The target is a DUF4376 domain-containing protein from Rhodobacterales: MTFTLNITTAEQRTAATREALLADVAGIRWQRETGGITLQDGSVVATDERSTAKLTATVTSLQNGMVTAPINFKFPQGWQPVSQAEIEAVAAAVAQHVQSCFDAELTVSGQIDALTDAEVLTFDVAAAFAAAMEMALETGT

The starting binder is a nanobody (VHH) of 115 residues: QLQLVESGGGLVQAGGSMRLSCAASRNIEAYAVGWHRQAPGKQRELVAKIGLFGTNYADSVKGRFTISRDNTKNTVYLQMNSLKVEDTAVYYCAASRLYRGKDYWGQGTQVTVSS

Predicted starting complex, target first:
Amino acid sequence: MTFTLNITTAEQRTAATREALLADVAGIRWQRETGGITLQDGSVVATDERSTAKLTATVTSLQNGMVTAPINFKFPQGWQPVSQAEIEAVAAAVAQHVQSCFDAELTVSGQIDALTDAEVLTFDVAAAFAAAMEMALETGT
Amino acid sequence: QLQLVESGGGLVQAGGSMRLSCAASRNIEAYAVGWHRQAPGKQRELVAKIGLFGTNYADSVKGRFTISRDNTKNTVYLQMNSLKVEDTAVYYCAASRLYRGKDYWGQGTQVTVSS
């Protein structure tokens, strides 16, 4: 009778924990990425995948002359007629937000890769992501 | 870089009117633009702002001041009516990008309201 023990070594457990931390940062990034933004004039813009796709398609349609501004655009707080320049600025804001989220994920992923085995067990991914996000937003100006 | 130049300030009697202009060096449609003021010994305060969803005013100026924008001239205006001595201040034009960005400020224009 062949008997195989399924014993996880300390190295295998630490590797599995790093993988779980990396998955956690990707999840936090996705939630922040898709959670919407508030513009400096107080306007709220949805950033879920469907809203972002519609925004991009609207900009493309205007830039290619398929539709003519002003257009009526539906924001979370209600309808607003917008010029091409205005909706392009909204799209740029969303793009900058999304890029900042991915830059923060990259930063935290590097931190996780550099952790010692002991540090892996106590690493606070949410706090690290929040800090990385603030840094990414500062350098984007 | 965005440059802002204020004009139209000066001396005016209480109860009078004055229009300030803020000329921008480029298209400002994608910016939130506002007027701030700073009286001697006081902190700078927002007076009026125009952005994507319209205008906002400080309570102290509602009904007397009107902010407007002419995008063909890249200019924002502040029409000030029924002026009071307490409106005396240096008035600054400011513009902010809609999302996370540097604020741009003009040099300021003096408004003095005499009794």
């Amino acid at each position: 009778m062949t008997f195989t023990l399924n014993i996880t070594t300390a190295e295998q457990r630490t590797a599995a924990t790093r993988e779980a931390l990396l998955a956690d940062v990707a999840g936090i990034r996705w939630q922040r990425e898709t959670g919407g933004i508030t513009l400096q004039d107080g306007s709220v813009v949805a950033t879920d995948e469907r809203s972002t796709a519609k925004l991009t398609a609207t900009v493309t349609s205007l830039q290619n002359g398929m539709v003519t501004a002003p257009i009526n655009f539906k924001f979370p707080q209600g309808w607003q007629p917008v010029s091409q320049a205005e909706i392009e600025a909204v799209a740029a804001a969303v793009a900058q937000h999304v890029q900042s989220c991915f830059d923060a994920e990259l930063t935290v992923s590097g931190q996780i890769d550099a952790l010692t085995d002991a540090e892996v067990l106590t690493f606070d991914v949410a706090a690290a992501f929040a800090a990385a996000m603030e840094m990414a937003l500062e350098t984007g100006t | 870089q965005l440059q802002l130049v204020e004009s139209g300030g000066g001396l005016v009697q209480a109860g009078g009117s004055m229009r300030l202009s803020c000329a921008a060096s480029r298209n400002i449609e994608a910016y939130a633009v506002g007027w701030h003021r700073q009286a001697p010994g006081k902190q700078r305060e927002l007076v009026a702002k125009i952005g994507l969803f319209g205008t906002n005013y400080a309570d102290s100026v509602k009904g007397r001041f009107t902010i407007s924008r002419d995008n063909t001239k890249n200019t924002v205006y502040l029409q000030m009516n029924s002026l009071k001595v307490e409106d005396t201040a240096v008035y600054y034009c400011a513009a902010s990008r809609l999302y996370r960005g540097k604020d741009y400020w003009g040099q300021g224009t003096q408004v003095t309201v005499s009794s």

The site on the target combines strands and loops, around I37 to S43 and F75 to S83, with a helical surface that includes E86, A89, V90, A93, Q96, H97 and L137. The nanobody's CDR2 loop lies against the strands, CDR3 reaches from target Q40 across the helices, and CDR1 sits by target S83 and A85. Residues are numbered sequentially along each chain, without an antibody numbering scheme. All structures and binding effects described here are predictions, and none has been measured.

Each mutant is compared with the reference, the best design so far, which at first is the starting nanobody.

## F53R

What happens when arginine replaces the phenylalanine in CDR2? F53R ranks worse. Binder F53 rests against target S43, F75, Q77 and Q80, while the mutant cannot be placed reliably. A charged group probably suits this partly aromatic patch poorly.

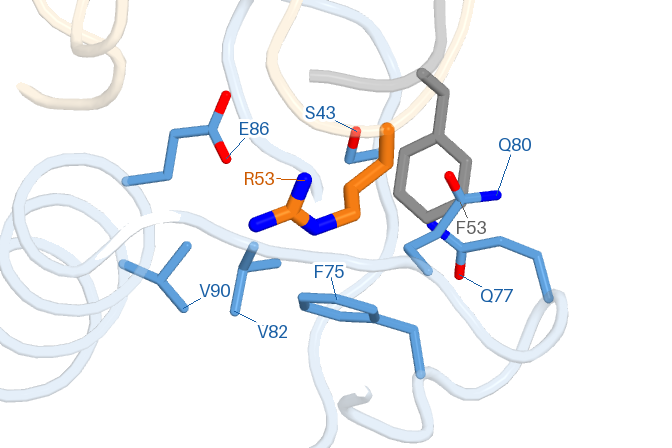
F53R near target S43, F75, Q77 and Q80, with the old side chain in gray, the new one in orange and target residues in blue. Dashes in these pictures mark polar contacts in a single prediction; the description keeps to bonds found in a majority of the models.

## L52Y

Can the neighboring leucine become a tyrosine? L52Y is predicted to weaken binding. Binder L52 lies against target F75 and E86, and its backbone hydrogen-bonds to target D41 and Q80. The mutant has no dependable pose, but the larger ring may not fit where that backbone needs to sit.

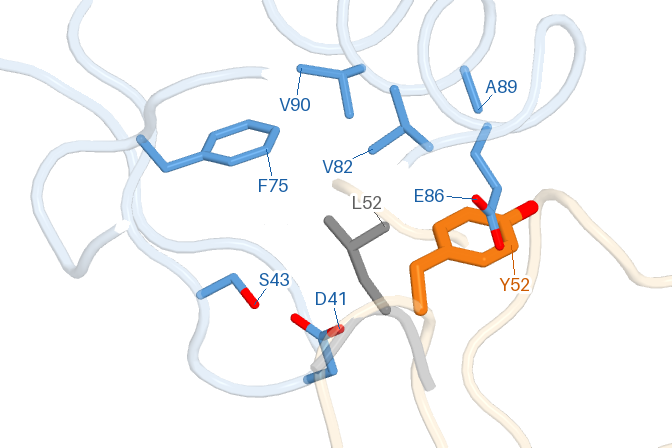
L52Y with target D41, F75, V82 and E86.

## R97Y

How does a tyrosine fare at position 97 of CDR3? R97Y ranks about level with the reference and is not kept. Binder R97 only grazes target Q40, whereas the tyrosine meets target A89, and binder L52 gains contact with target S43. Losses may offset these gains: binder K49 gives up its hydrogen bond to the target Q40 backbone, and binder Y99 loses its bond to target H97 and its contact with L137.

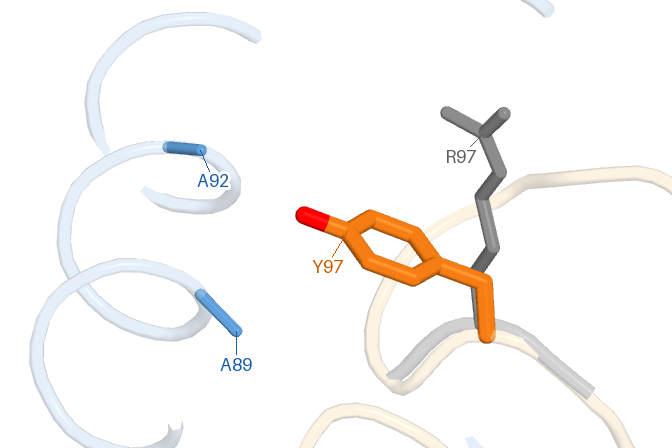
R97Y beside target A89 and A92.

## E29N

What does a shorter, neutral side chain do in CDR1? E29N comes out behind in the prediction. Binder E29 hydrogen-bonds to target S83 and touches A85. Asparagine may fall short of these partners, though the mutant's placement is too uncertain to tell.

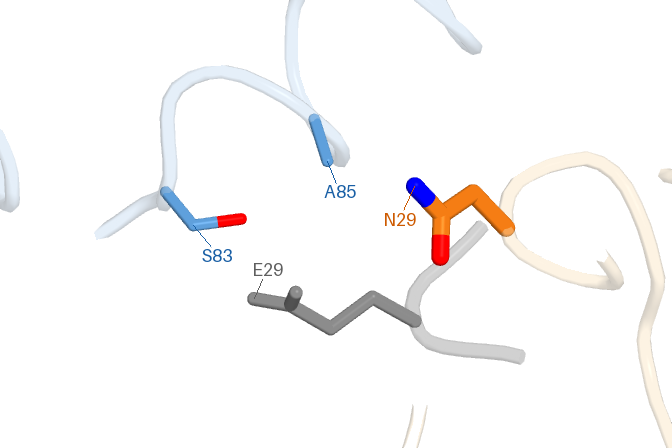
E29N next to target S83 and A85.

## F53Q

Can glutamine stand in for the CDR2 phenylalanine? F53Q is a poorer predicted binder. No trustworthy pose shows what replaces the ring's contacts with target S43, F75, Q77 and Q80. Since neutral glutamine and charged arginine both fall behind, the loss of nonpolar surface is a likelier cause than charge alone.

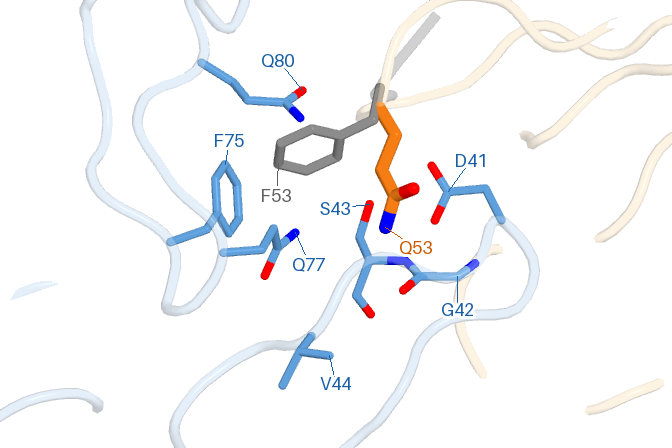
F53Q among target S43, F75, Q77 and Q80.

## R100W

What follows from putting tryptophan at position 100 of CDR3? R100W is predicted to be damaging. Binder R100 leans on target L137, a plausible partner for a hydrophobic ring, yet the mutant finds no convincing position. The rigid indole may be harder to accommodate than a flexible arginine.

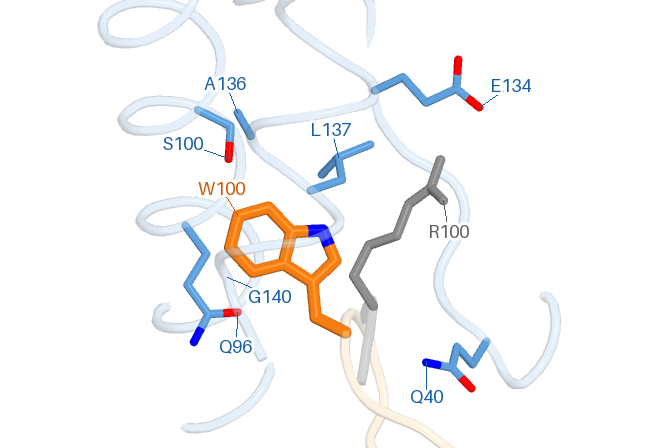
R100W with target Q96, A136 and L137.

## K49N and R97S

What if basic residues in CDR2 and CDR3 become small and polar? K49N with R97S is predicted to be tolerated, and the reference stays. Binder position 49 loses its hydrogen bond to the target Q40 backbone, while S97 skims Q40 much as arginine does. Binder A32 and L52 pick up contacts with target D41 and S43, respectively, which may compensate.

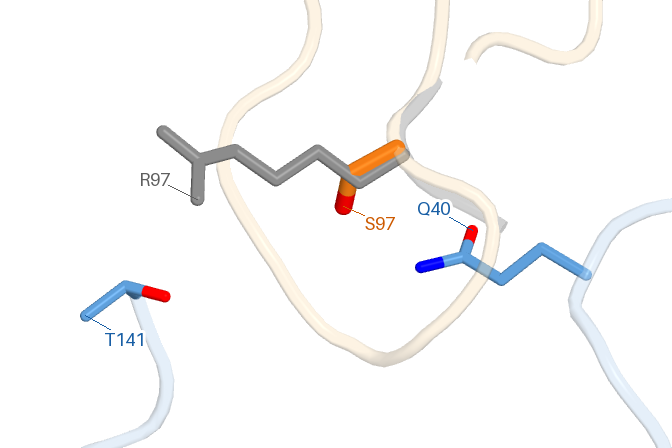
R97S near target Q40 and T141.

## F53M

How does methionine compare with the ring at position 53? F53M ranks about the same and is not carried forward. Like phenylalanine, it lies against target S43, F75, Q77 and Q80. Taken with the arginine and glutamine mutants, this suggests that the position needs a sizable nonpolar side chain, which need not be aromatic.

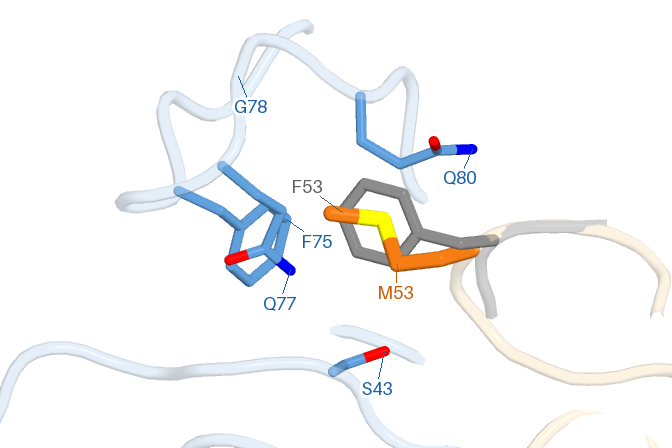
F53M among target S43, F75, Q77 and Q80.

## S96W and L98D

What comes of adding both bulk and a negative charge to CDR3? The mutant with S96W and L98D ranks worse. In the reference, binder S96 hardly reaches target Q40, while L98 contacts target L39 and D41 and pairs backbone to backbone with Q40. The mutant's pose is unresolved. Aspartate could be repelled by target D41, or tryptophan could crowd the loop, but their effects cannot be separated.

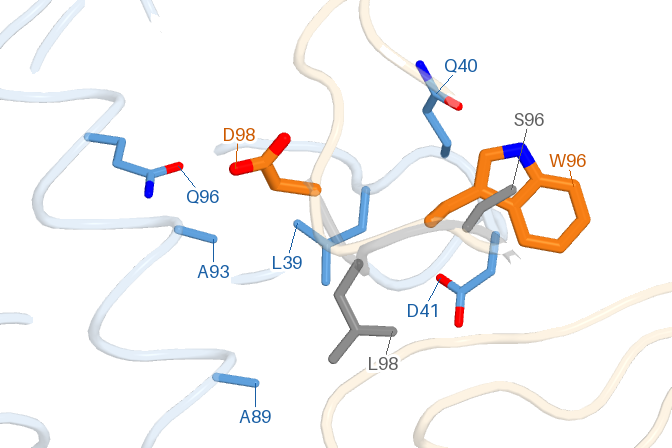
S96W and L98D around target L39, Q40 and D41.

## R97H

Does histidine at position 97 change anything? R97H leaves the ranking essentially unchanged, so arginine stays. Both side chains merely brush target Q40, which fits a position that contributes little to the interface.

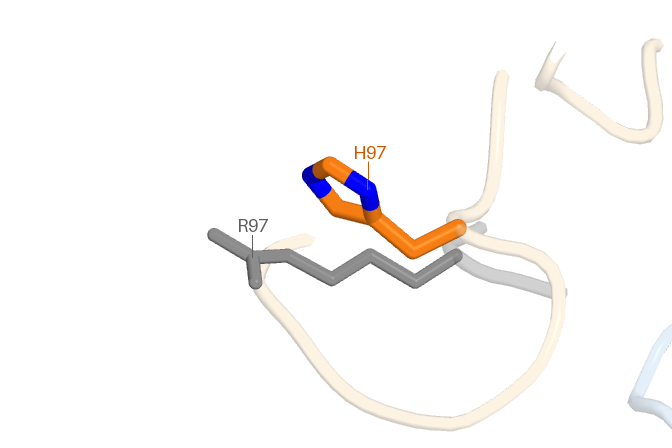
R97H, with no target residue close enough to be drawn.

## R100N

How does a small amide do at position 100? R100N comes out even in the prediction and is not adopted. Asparagine keeps the contact with target L137 and adds a hydrogen bond to its backbone, while binder A32 meets target D41. The added bond may do little more than replace one made with water.

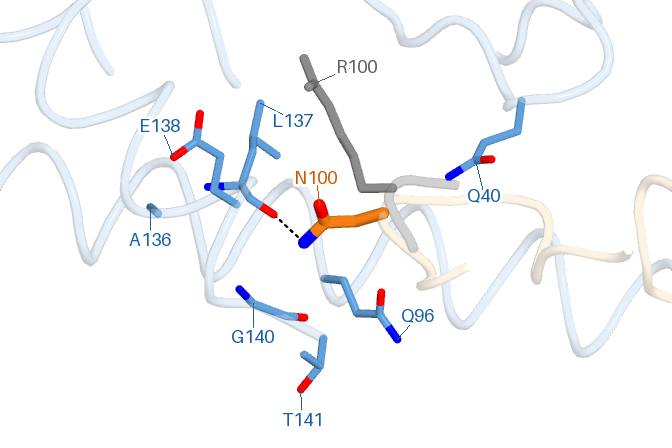
R100N beside target Q96, L137 and E138.

## L98A

What is the effect of trimming the CDR3 leucine? L98A is predicted to strengthen binding, and this mutant becomes the reference. Alanine keeps the backbone hydrogen bond with target Q40 but gives up contact with L39 and D41. CDR2 also adjusts: binder L52 trades target F75 for A89, and binder F53 trades target S43 and Q77 for V82 and E86. The contacts do not clearly explain the gain, although leucine's branched shape may fit awkwardly here.

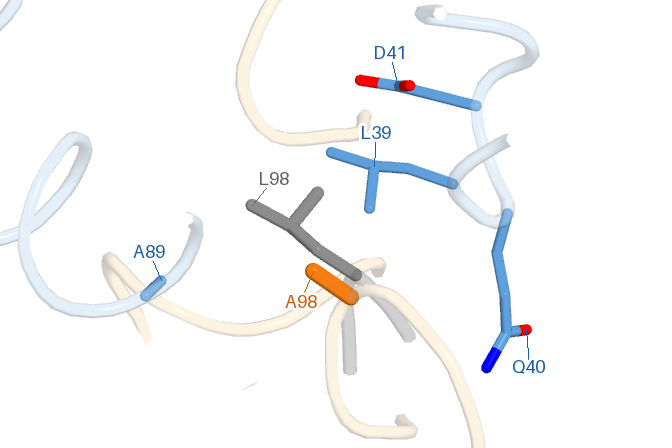
L98A with target L39, Q40, D41 and A89.

## G51N

Is there room for a side chain at position 51 of CDR2? G51N ranks far worse. Binder G51 makes only glancing contact with target D41, and the mutant yields no reliable complex. Glycine may allow a close approach or a backbone conformation that asparagine disrupts, right beside the hydrogen-bonded backbone of binder L52.

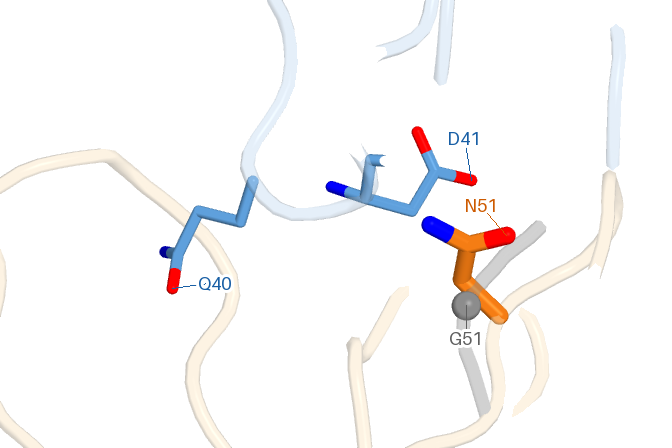
G51N laid onto the reference pose, near target Q40 and D41.

## G54F

Is there room for a side chain at position 54 of the same loop? G54F comes out ahead in the prediction and joins L98A in the reference. Where glycine scarcely meets target D41, phenylalanine covers target D41, G42 and S43, and its backbone hydrogen-bonds to D41. Target G42 has no side chain, so the ring probably benefits from an accessible stretch of strand.

Elsewhere, the backbone of binder R100 gains a hydrogen bond to target Q96. Binder E29 loses its bond to target S83 but also escapes the like charge of target E86.

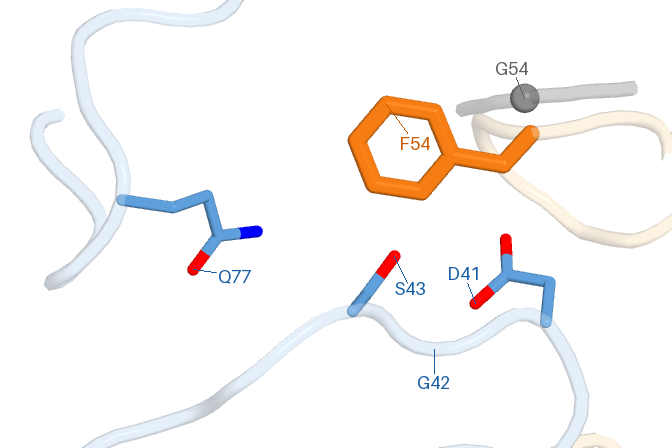
G54F with target D41, G42, S43 and Q77.

## A32V and A98Y

What happens when alanines in CDR1 and CDR3 are enlarged? A32V with A98Y gives a better predicted binder, and both substitutions enter the reference. Binder A32 only skirts target Q40, whereas valine sits against Q40 and D41. Binder Y98 retains the backbone pairing with target Q40 and reaches the nonpolar target residues L39, A89 and V90.

Binder E29 regains its bond to target S83, along with its closeness to E86, and binder K49 shifts its hydrogen bond to the backbone of target Q40. Binder L52 and F53 let go of target A89 and V82, respectively. Fuller packing plausibly explains the gain, but neither substitution can be credited alone.

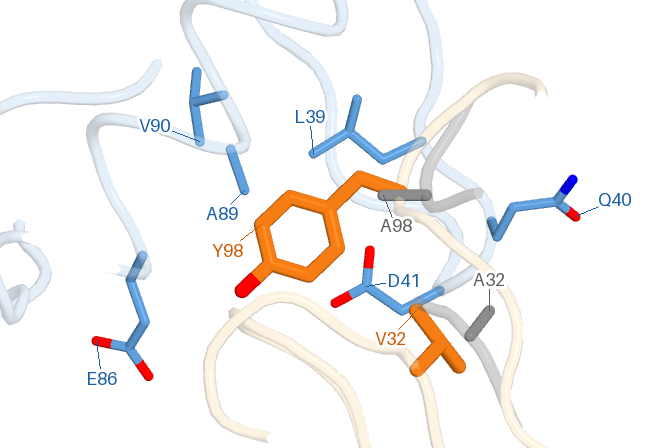
A32V and A98Y among target L39, Q40, D41, A89 and V90.

## R100N in a new background

How does asparagine at position 100 fare in the current reference? This time R100N ranks worse, so arginine is retained. Asparagine again touches target L137 and bonds to its backbone, but it lacks the contact that R100 now makes with target Q96. Binder Y99 also loses a backbone hydrogen bond to target Q40, while binder F53 gains one to target S43. Arginine seems to contribute more in this background, which would make the same substitution costlier.

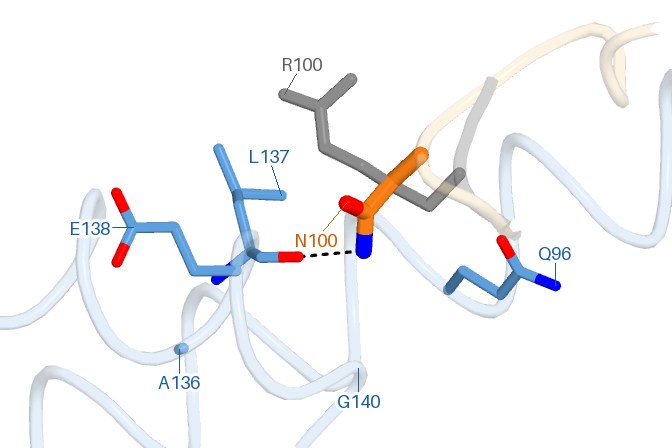
R100N near target Q96, A136 and L137.

## Y98T and Y99S

Can small hydroxyl side chains replace the adjacent CDR3 tyrosines? Y98T with Y99S falls far behind in the prediction. Threonine keeps target L39 but loses A89, V90 and the backbone pairing with Q40. Serine keeps target A93 and a backbone bond to Q40, and it hydrogen-bonds to Q96, but it loses target I37, H97 and L137.

Binder R97 gains a backbone bond to target Q40, while binder V32 loses target D41 and binder L52 loses its bond to target Q80. The small residues probably leave much of the helical surface uncovered, though the share due to each is unknown.

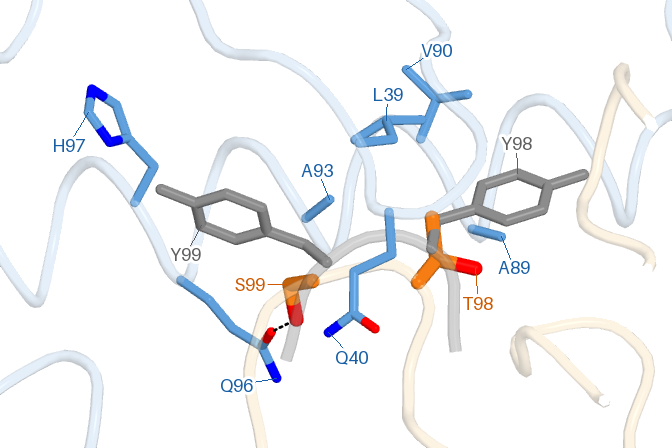
Y98T and Y99S with target L39, Q40, A89, V90, A93, Q96 and H97.

## The final design and what the target favors

The best design overall carries A32V, G54F and L98Y, the last reached by way of alanine, and it ranks far better than the start, with a confidently predicted interface: QLQLVESGGGLVQAGGSMRLSCAASRNIEAYVVGWHRQAPGKQRELVAKIGLFFTNYADSVKGRFTISRDNTKNTVYLQMNSLKVEDTAVYYCAASRYYRGKDYWGQGTQVTVSS

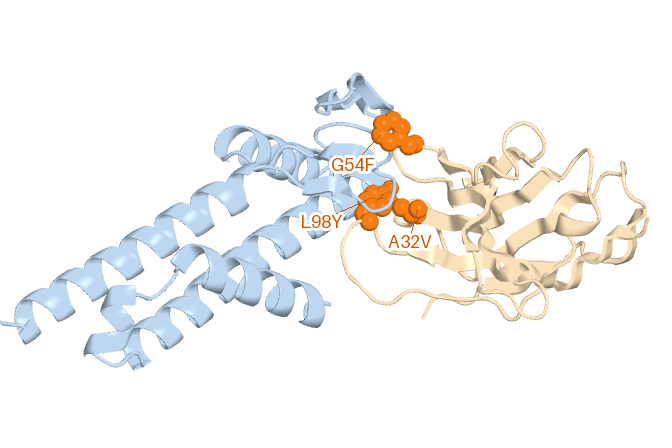
The whole final complex, with the target in pale blue, the binder in pale orange and the side chains that differ from the start as orange spheres.

The predictions favor a binder that holds target Q40 and D41 through backbone hydrogen bonds and covers the surface on either side with nonpolar groups. In CDR3, binder Y98 spans target L39, A89 and V90, while binder Y99 covers target I37, A93, Q96 and L137 and hydrogen-bonds to H97. Shape appears to matter more than size at position 98, since alanine outranks leucine and yet the best design has tyrosine. Arginine is favored at position 100, against target Q96 and L137.

In CDR2, the predictions favor glycine at 51, leucine at 52, a nonpolar residue such as phenylalanine or methionine at 53, and phenylalanine at 54 over target G42 and S43. In CDR1, glutamate is preferred to asparagine at 29, and valine at 32 fits beside target Q40 and D41, though it is tested only together with Y98. Binder position 97 accepts varied side chains.

The changes to avoid are asparagine at 51, tyrosine at 52, polar or charged residues at 53, tryptophan at 100, the combination of S96W and L98D, and shrinking Y98 and Y99 together. A substitution that looks neutral, as R100N first does, needs checking again once the rest of the interface has changed.